The target is the cytotoxic translational repressor of a toxin-antitoxin stability system from Cyanophyceae.

Target sequence: MSIEVRYMRSFLADLRNIEDSAFQYVHNFVFVEFVEKPQLHCLPKLRQIDREGIFYRFTIDNYLIGIELKGEIVKFIRIIPMPDV

Starting nanobody binder, numbered sequentially along its chain: EVQLLESGGGEVQPGGSLRLSCAASGFKVSEAWMSWYRQAPGKQREWVSTIIDDGRTKYAESVKGRFTISRDNAKNTLYLQMSSLRAEDTAVYYCAKLPDVGVVTTSGGGPFYWGQGTLVTVKP

In silico complex, binder last:
Amino acid sequence: MSIEVRYMRSFLADLRNIEDSAFQYVHNFVFVEFVEKPQLHCLPKLRQIDREGIFYRFTIDNYLIGIELKGEIVKFIRIIPMPDV
Amino acid sequence: EVQLLESGGGEVQPGGSLRLSCAASGFKVSEAWMSWYRQAPGKQREWVSTIIDDGRTKYAESVKGRFTISRDNAKNTLYLQMSSLRAEDTAVYYCAKLPDVGVVTTSGGGPFYWGQGTLVTVKP
């Protein structure tokens, strides 16, 4: 079975507004690298954030990326900047 | 059915210019996120530039200031104007349509629609 990847409107809205250098890193990972090899262990610093094991976050550069994992579906939900200090 | 057809590649001297075109069908380029990617022999595919549905543009650091992405909504065509070309820019350039908001499947093809590519060779 293959993993289906979905992108929420909230994710695309967040992506519009990140800085250009971060756009390059997030865009390349989310739309090229992960799509070509959609394996959960490839998500950097993946951490569960709910009790039911549905919502996770991982890290690219100085950004947290929120996802939903249900069955064979990975849904990209939000991009949140991390404090740099 | 989404189709993307790149053209405009060729050989050029360092410092030269080329304009790549991507004729799109099956969707309106004005309503999509459109990107250019490139792949040099033996290297990973690399993102070059994106124009999003509201017209804002984004560029990879390696091409910023030299390449300009644009679109002609009436012709349903995406462009990449390349200038100040360097040997490092030699690659096959691909036009891509990013997935619409909502459902995207990666089974066998990924969420993007890709063209066949057009070769740009910058002579050393």

All structures and effects described here are computed predictions, and binding has not been measured.

## Round 1: positions 58 and 110

The binder receives glycine in place of Lys58 in CDR2 and histidine in place of Gly110 in CDR3. Lys58 forms a salt bridge with target Asp20, hydrogen-bonds to the target backbone at Arg16 and Ile18, and rests on target Phe23; Gly110 grazes target Val35. The pair is predicted to impair binding severely and is discarded. No reliable complex emerges. Losing the lysine's contacts is a plausible cause, although the histidine may contribute.

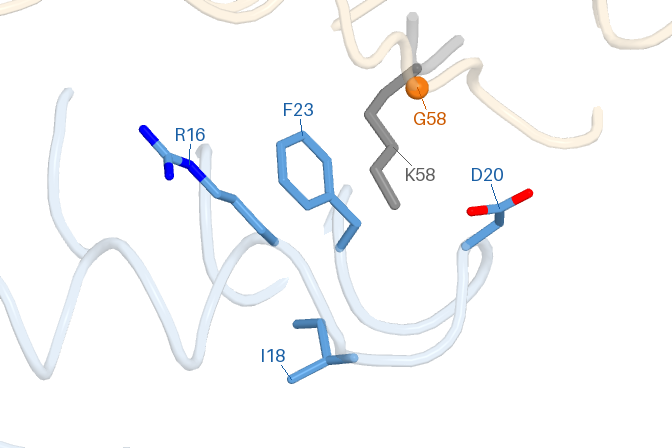
Glycine in place of Lys58, with the old residue gray, the new one orange, and target Arg16, Ile18, Asp20 and Phe23 blue. In every panel, a dashed line is a polar contact in that particular model; the description keeps to bonds found in a majority of the models.

## Round 2: position 58

The only change is glutamine in place of Lys58, the partner of target Asp20 and the nearby backbone. It is expected to hurt, so the starting design remains the running best. Again the binder cannot be placed with confidence, which suggests that a neutral amide cannot replace lysine's charge and reach.

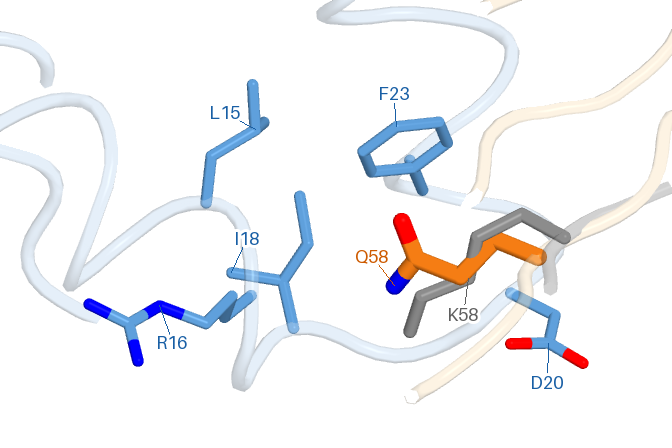
Glutamine in place of Lys58, with target Arg16, Ile18, Asp20 and Phe23.

## Round 3: positions 104 and 110

CDR3 takes threonine in place of Val104, which lies against target Tyr7, and serine in place of Gly110, at the edge of target Val35. The pair is predicted to be neutral and is not kept. Thr104 meets target Glu4 and Arg6 instead, Ser110 stays peripheral, and binder Val101 loses target Leu12. The gains and losses may cancel.

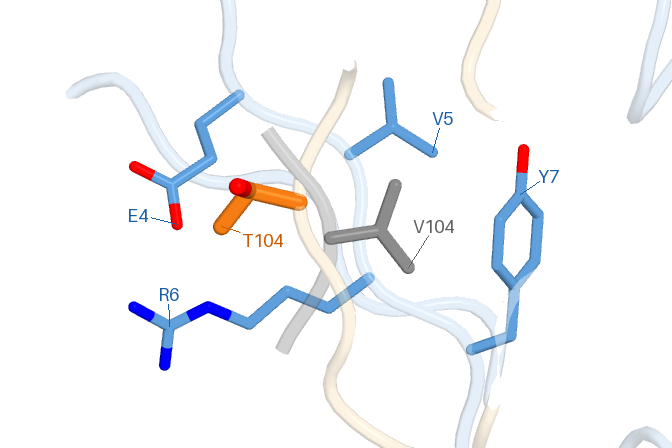
Threonine in place of Val104, with target Glu4, Val5, Arg6 and Tyr7.

## Round 4: positions 98, 103 and 112

This round puts histidine in place of Leu98, glutamine in place of Val103 and lysine in place of Phe112, all in CDR3. Leu98 touches target His27 and Phe31, Phe112 shares Phe31, and Val103 has no consistent partner. By the score the variant is level with the running best, which stands. His98 keeps both contacts and hydrogen-bonds to His27, Gln103 brushes target Val5 and Arg6, and Lys112 disengages. The new bond may offset the lost aromatic packing.

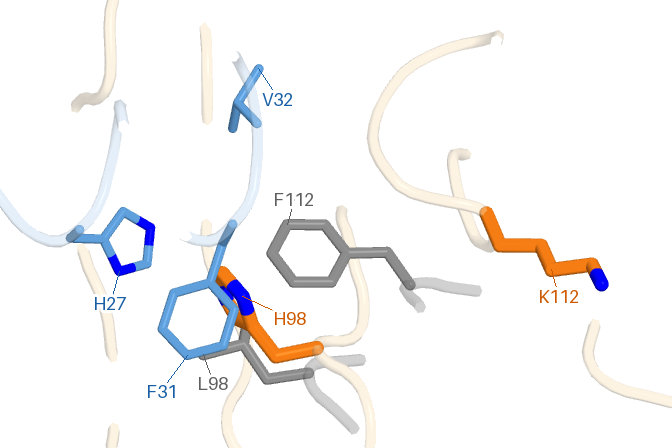
Histidine in place of Leu98 and lysine in place of Phe112, with target His27, Phe31 and Val32.

## Round 5: position 101

Proline in place of Val101 alters a CDR3 residue that sits against target Arg9 and Leu12. The change is predicted to improve binding and enters the running best. Pro101 keeps both partners, while binder Val104 gains target Glu4 and Arg6, and binder Thr105 forms a backbone hydrogen bond with target Val5. Proline restricts the backbone, and may hold the loop in a shape that lies well along the target's strand.

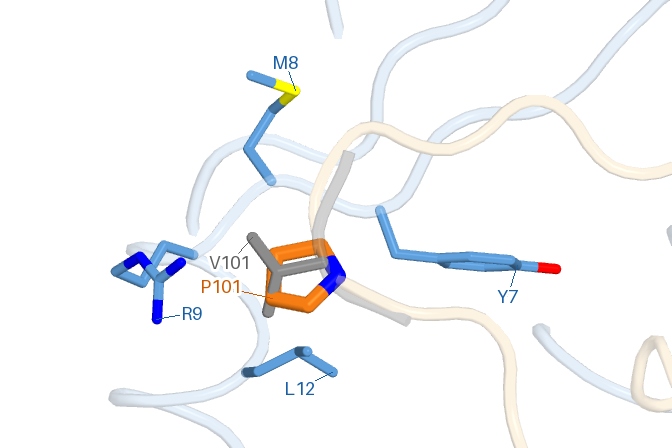
Proline in place of Val101, with target Tyr7, Met8, Arg9 and Leu12.

## Round 6: positions 99, 103 and 104

CDR3 receives leucine in place of Pro99, alanine in place of Val103 and proline in place of Val104. Pro99 contacts target Tyr7, Val103 skims target Val5 and Arg6, and Val104 contacts target Glu4 and Arg6. The set is expected to help, and all three changes are carried forward.

Leu99 has no stable contact, Ala103 remains marginal and Pro104 retains Glu4. Binder Leu98, Thr105 and Pro111 gain packing with target Leu12, Val5 and Tyr7, respectively, while some contacts in and near CDR2 lapse, including the salt bridge from binder Lys64 to target Asp20. The loop may be better seated overall, but no single change can be credited.

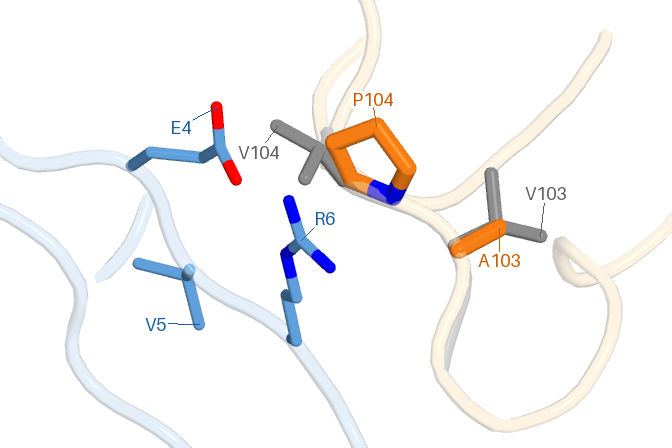
Proline in place of Val104 and alanine in place of Val103, with target Glu4, Val5 and Arg6.

## Round 7: positions 98, 102 and 110

The changes are phenylalanine in place of Leu98, tyrosine in place of Gly102 and aspartate in place of Gly110. Leu98 touches target Leu12 and Phe31, Gly102 pairs with the backbone of target Tyr7, and Gly110 grazes target Val35. Together they are predicted to be neutral and are set aside. Phe98 keeps its partners, Tyr102 loses the backbone bond, and Asp110 makes no lasting contact. New hydrogen bonds from binder framework residues Gln44 and Trp47 to target Glu36 and Asn28 may compensate.

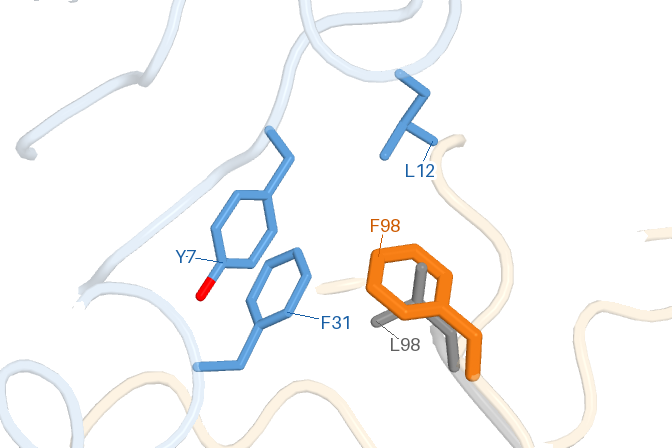
Phenylalanine in place of Leu98, with target Tyr7, Leu12 and Phe31.

## Round 8: position 101

The binder takes leucine in place of Pro101, which rests on target Arg9 and Leu12. The variant is far inferior by the score, and proline stays. Leu101 additionally reaches target Tyr7 and Met8, but binder Gly102 trades its backbone pairing with Tyr7 for a bond to target Arg6, and binder Thr105 loses its packing against target Val5. Loop shape appears to matter more here than added side-chain contact.

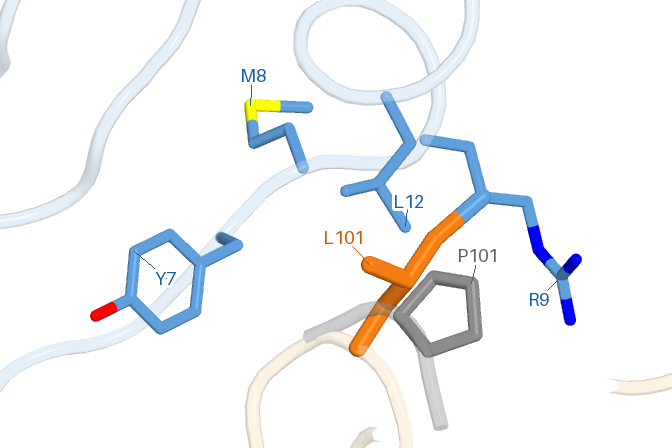
Leucine in place of Pro101, with target Tyr7, Met8, Arg9 and Leu12.

## Round 9: positions 103 and 111

Aspartate in place of Ala103 accompanies tyrosine in place of Pro111. Ala103 lightly touches target Val5 and Arg6, while Pro111 nestles among target Tyr7, Phe31 and Val35. The pair is predicted to be strongly deleterious and is dropped. The binder shifts, with Tyr111 hydrogen-bonding to target Glu4 and Arg6 and the Asp103 backbone to target Arg9. These bonds probably fail to repay the loss of the hydrophobic contacts and of binder Gly102's pairing with Tyr7.

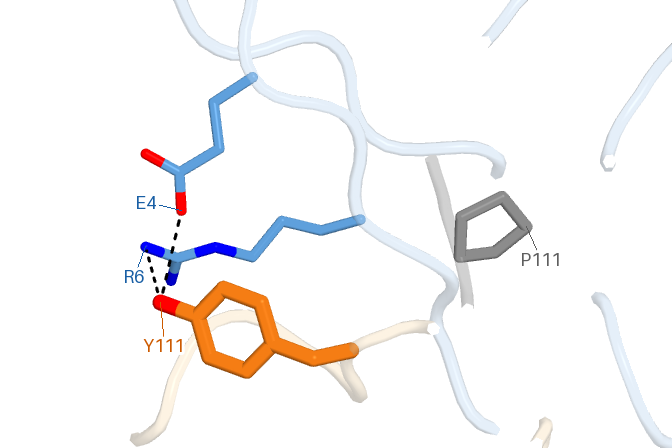
Tyrosine in place of Pro111, with target Glu4 and Arg6 and the earlier binder superimposed on the new pose.

## Round 10: positions 53 and 102

This round combines glutamate in place of Asp53, the CDR2 salt-bridge partner of target Arg16, with valine in place of Gly102, the backbone partner of target Tyr7. The combination is expected to hurt greatly, and neither change is kept. No dependable binding arrangement is found. A longer acid could misalign the salt bridge, or a branched residue could strain the loop; the two effects cannot be separated.

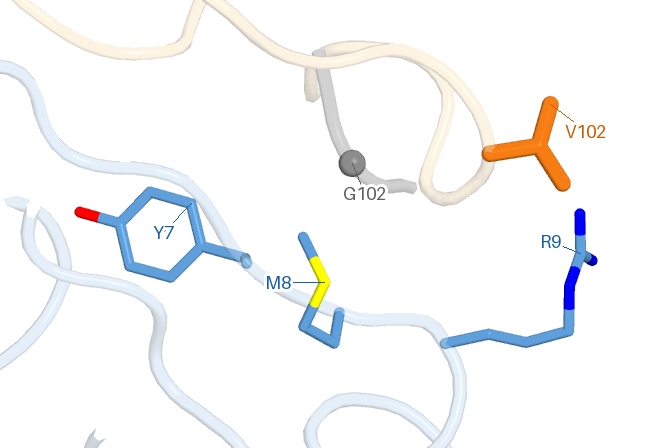
Valine in place of Gly102, superimposed on the earlier design's pose, with target Tyr7, Met8 and Arg9.

## Round 11: position 105

CDR3 takes valine in place of Thr105, which lies against target Val5 and pairs with its backbone. Predicted to be beneficial, the change joins the running best. Val105 preserves both interactions and adds target Tyr7, and the backbone of binder Gly102 gains a bond to target Arg6. Exchanging a hydroxyl for a methyl likely suits this nonpolar patch while conserving shape.

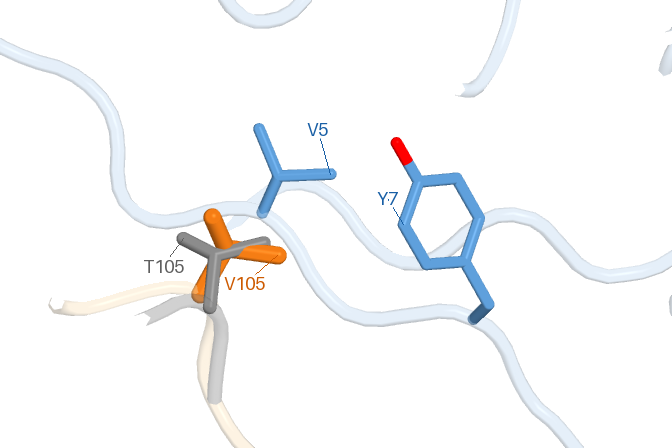
Valine in place of Thr105, with target Val5 and Tyr7.

## Round 12: position 35

Arginine in place of Ser35 alters a CDR1 residue with no consistent target contact. It is predicted to impair binding sharply and is rejected. Arg35 hydrogen-bonds to target His27 and lies against both it and target Phe31, while binder Glu61 loses its backbone bond to target Gln24. The contacts hardly explain so large an effect; burying a bulky charged group may be the cost.

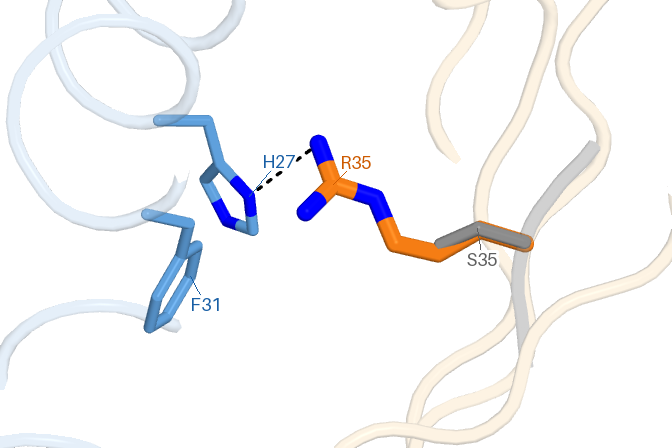
Arginine in place of Ser35, with target His27 and Phe31.

## Round 13: position 98

Phenylalanine in place of Leu98, which contacts target Leu12 and Phe31, now appears alone. The variant is inferior by the score, so leucine remains. Phe98 keeps both partners and adds target Tyr7, leaving no obvious explanation. The ring may crowd the site, a cost perhaps masked in round 7 by the accompanying changes or the different background.

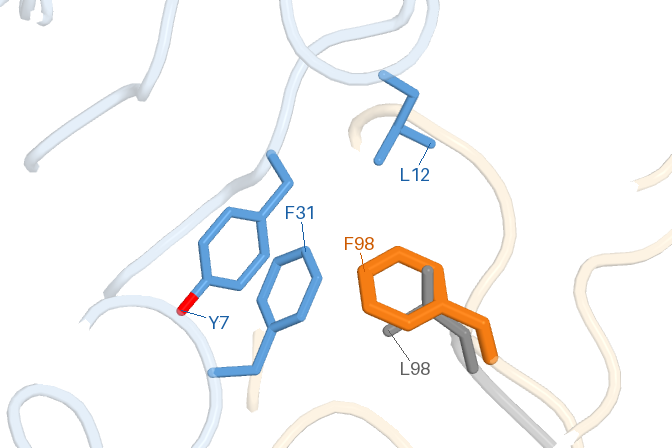
Phenylalanine in place of Leu98, with target Tyr7, Leu12 and Phe31.

## Round 14: positions 105 and 111

The binder receives phenylalanine in place of both Val105, which touches target Val5 and Tyr7, and Pro111, which touches target Tyr7, Phe31 and Val35. The pair is expected to hurt and is not retained. Phe105 holds Val5 but trades Tyr7 for target Val35 and Pro38, and Phe111 adds target Val5 and Arg6. Binder Leu98 and Pro101 both lose target Leu12, suggesting that the added bulk displaces the rest of the loop.

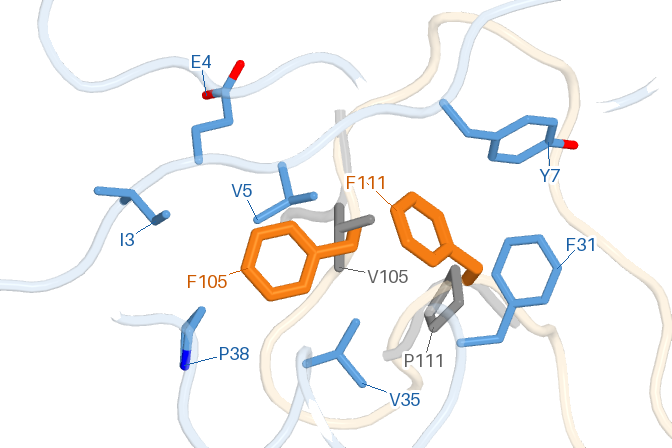
Phenylalanine in place of Val105 and Pro111, with target Val5, Tyr7, Phe31, Val35 and Pro38.

## Round 15: position 102

The change is aspartate in place of Gly102, whose backbone bonds to target Arg6 and Tyr7. It is predicted to be neutral, and glycine stays. Asp102 preserves those bonds, forms salt bridges with target Arg6 and Lys75, and touches target Met8. The cost of stripping water from the charges may cancel their attraction.

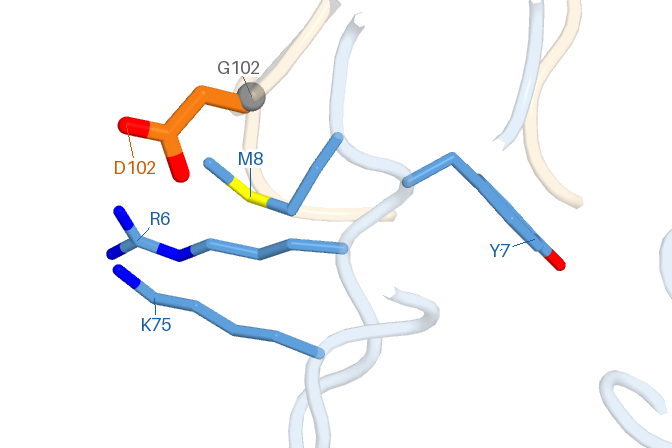
Aspartate in place of Gly102, with target Arg6, Tyr7, Met8 and Lys75.

## Round 16: position 52

CDR2 takes glutamine in place of Ile52, which leans on target Arg16. This is predicted to be highly deleterious and is discarded. Gln52 still meets Arg16, and binder Arg56 no longer holds its like charge close to that residue, so the contacts do not account for the result. A polar amide may be poorly suited to a partly buried site.

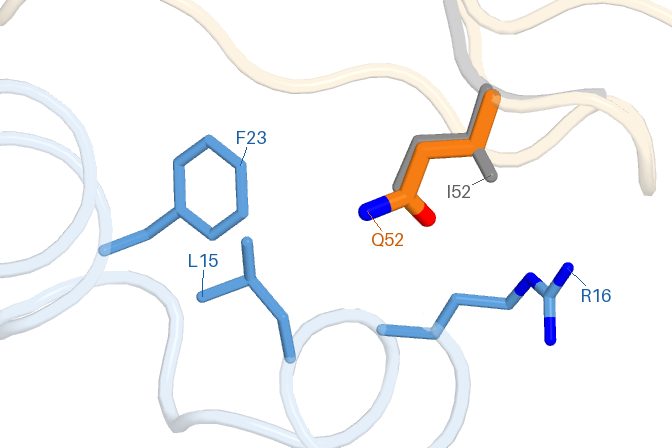
Glutamine in place of Ile52, with target Leu15, Arg16 and Phe23.

## Round 17: positions 52 and 110

Valine in place of Ile52, against target Arg16, comes with serine in place of Gly110, which skims target Val35. The variant is superior by the score and becomes the running best. Val52 keeps Arg16, while Ser110 has no regular partner. Binder Thr50 regains target Phe23 and binder Lys58 regains the Arg16 backbone, although binder Gly102 loses its bond to target Arg6. The smaller valine may let CDR2 settle closer, but neither change is tested alone.

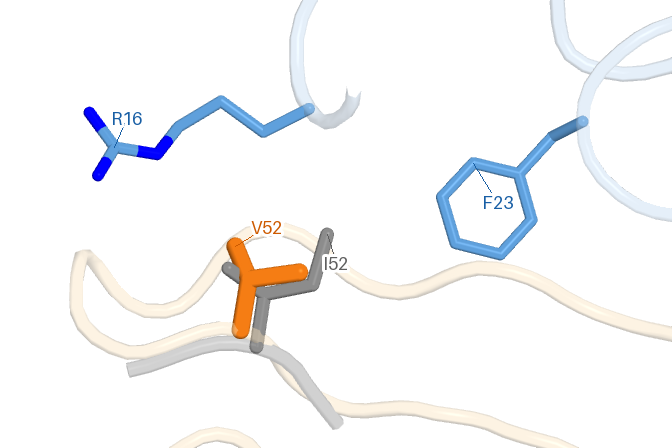
Valine in place of Ile52, with target Arg16 and Phe23.

## Round 18: position 56

CDR2 receives threonine in place of Arg56, which hydrogen-bonds to target Asn17 and the backbone of target Arg16, and lies against Arg16 despite their like charges. The change is expected to make little difference and is not adopted. Thr56 only brushes Arg16, so relief of repulsion may balance the lost bonds.

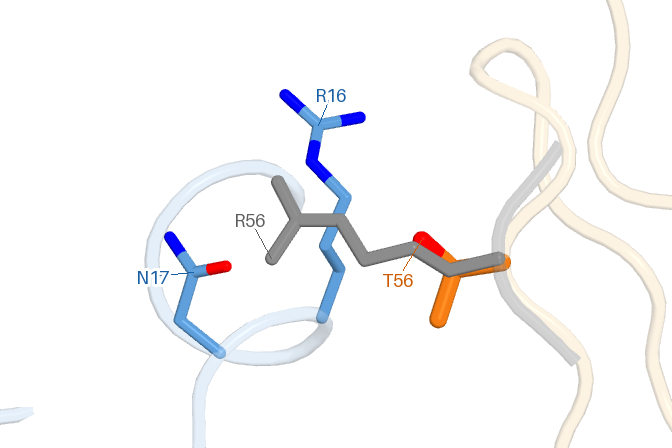
Threonine in place of Arg56, with target Arg16 and Asn17.

## Round 19: positions 108 and 112

CDR3 takes arginine in place of Gly108, which grazes target Val35, and asparagine in place of Phe112, which rests on target Phe31. The pair is predicted to impair binding greatly and is dropped. The binder moves: Asn112 bonds to the Phe31 backbone, Arg108 just reaches target Glu4, binder Lys58 loses its salt bridge with target Asp20, and binder Leu98 leaves target Leu12. Since round 4 tolerates losing Phe112, the missing ring may not be the whole cause.

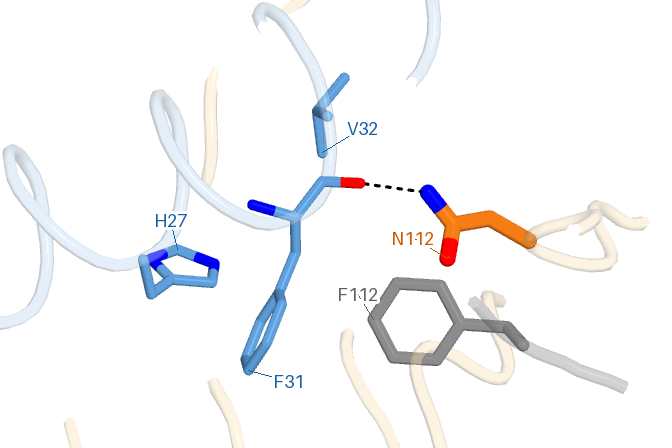
Asparagine in place of Phe112, with target His27, Phe31 and Val32.

## The resulting design

The overall best is the design from round 17, which is far superior to the start by the score and has a confidently predicted interface. It carries Val52, Leu99, Pro101, Ala103, Pro104, Val105 and Ser110.

Final sequence: EVQLLESGGGEVQPGGSLRLSCAASGFKVSEAWMSWYRQAPGKQREWVSTIVDDGRTKYAESVKGRFTISRDNAKNTLYLQMSSLRAEDTAVYYCAKLLDPGAPVTSGGSPFYWGQGTLVTVKP

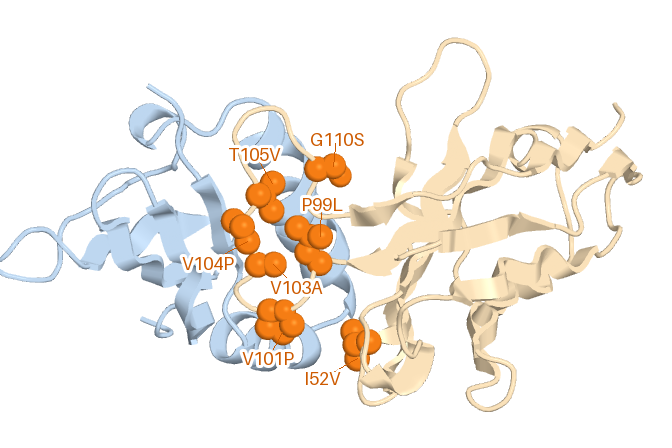
The final complex, with the target pale blue, the binder pale orange and side chains that differ from the start as orange spheres.

## What the predictions favor

Around target Arg16, Asp20 and Phe23, the predictions favor a long, positively charged lysine at binder position 58 and a compact hydrophobic residue at 52. Binder Trp33 and Trp47 provide aromatic packing and Asp53 a salt bridge, although none is tested in isolation.

Along the target's strand from Glu4 to Tyr7, they favor a CDR3 that pairs backbone to backbone through positions 102 and 105, with proline at 101 and a small nonpolar side chain at 105. Binder Leu98, Pro111 and Phe112 cover the hydrophobic surface around target Phe31. Binder position 56 tolerates threonine and 102 tolerates aspartate, without predicted gain.

The predictions disfavor removing the charge at binder position 58, or placing glutamine at 52, arginine at 35, leucine at 101 or phenylalanine at 98. Combinations with aromatic residues at 105 or 111 also fare poorly. Several of these variants add contacts, so the modelled preference is for side chains that preserve loop shape and backbone pairing over those that simply reach more of the target.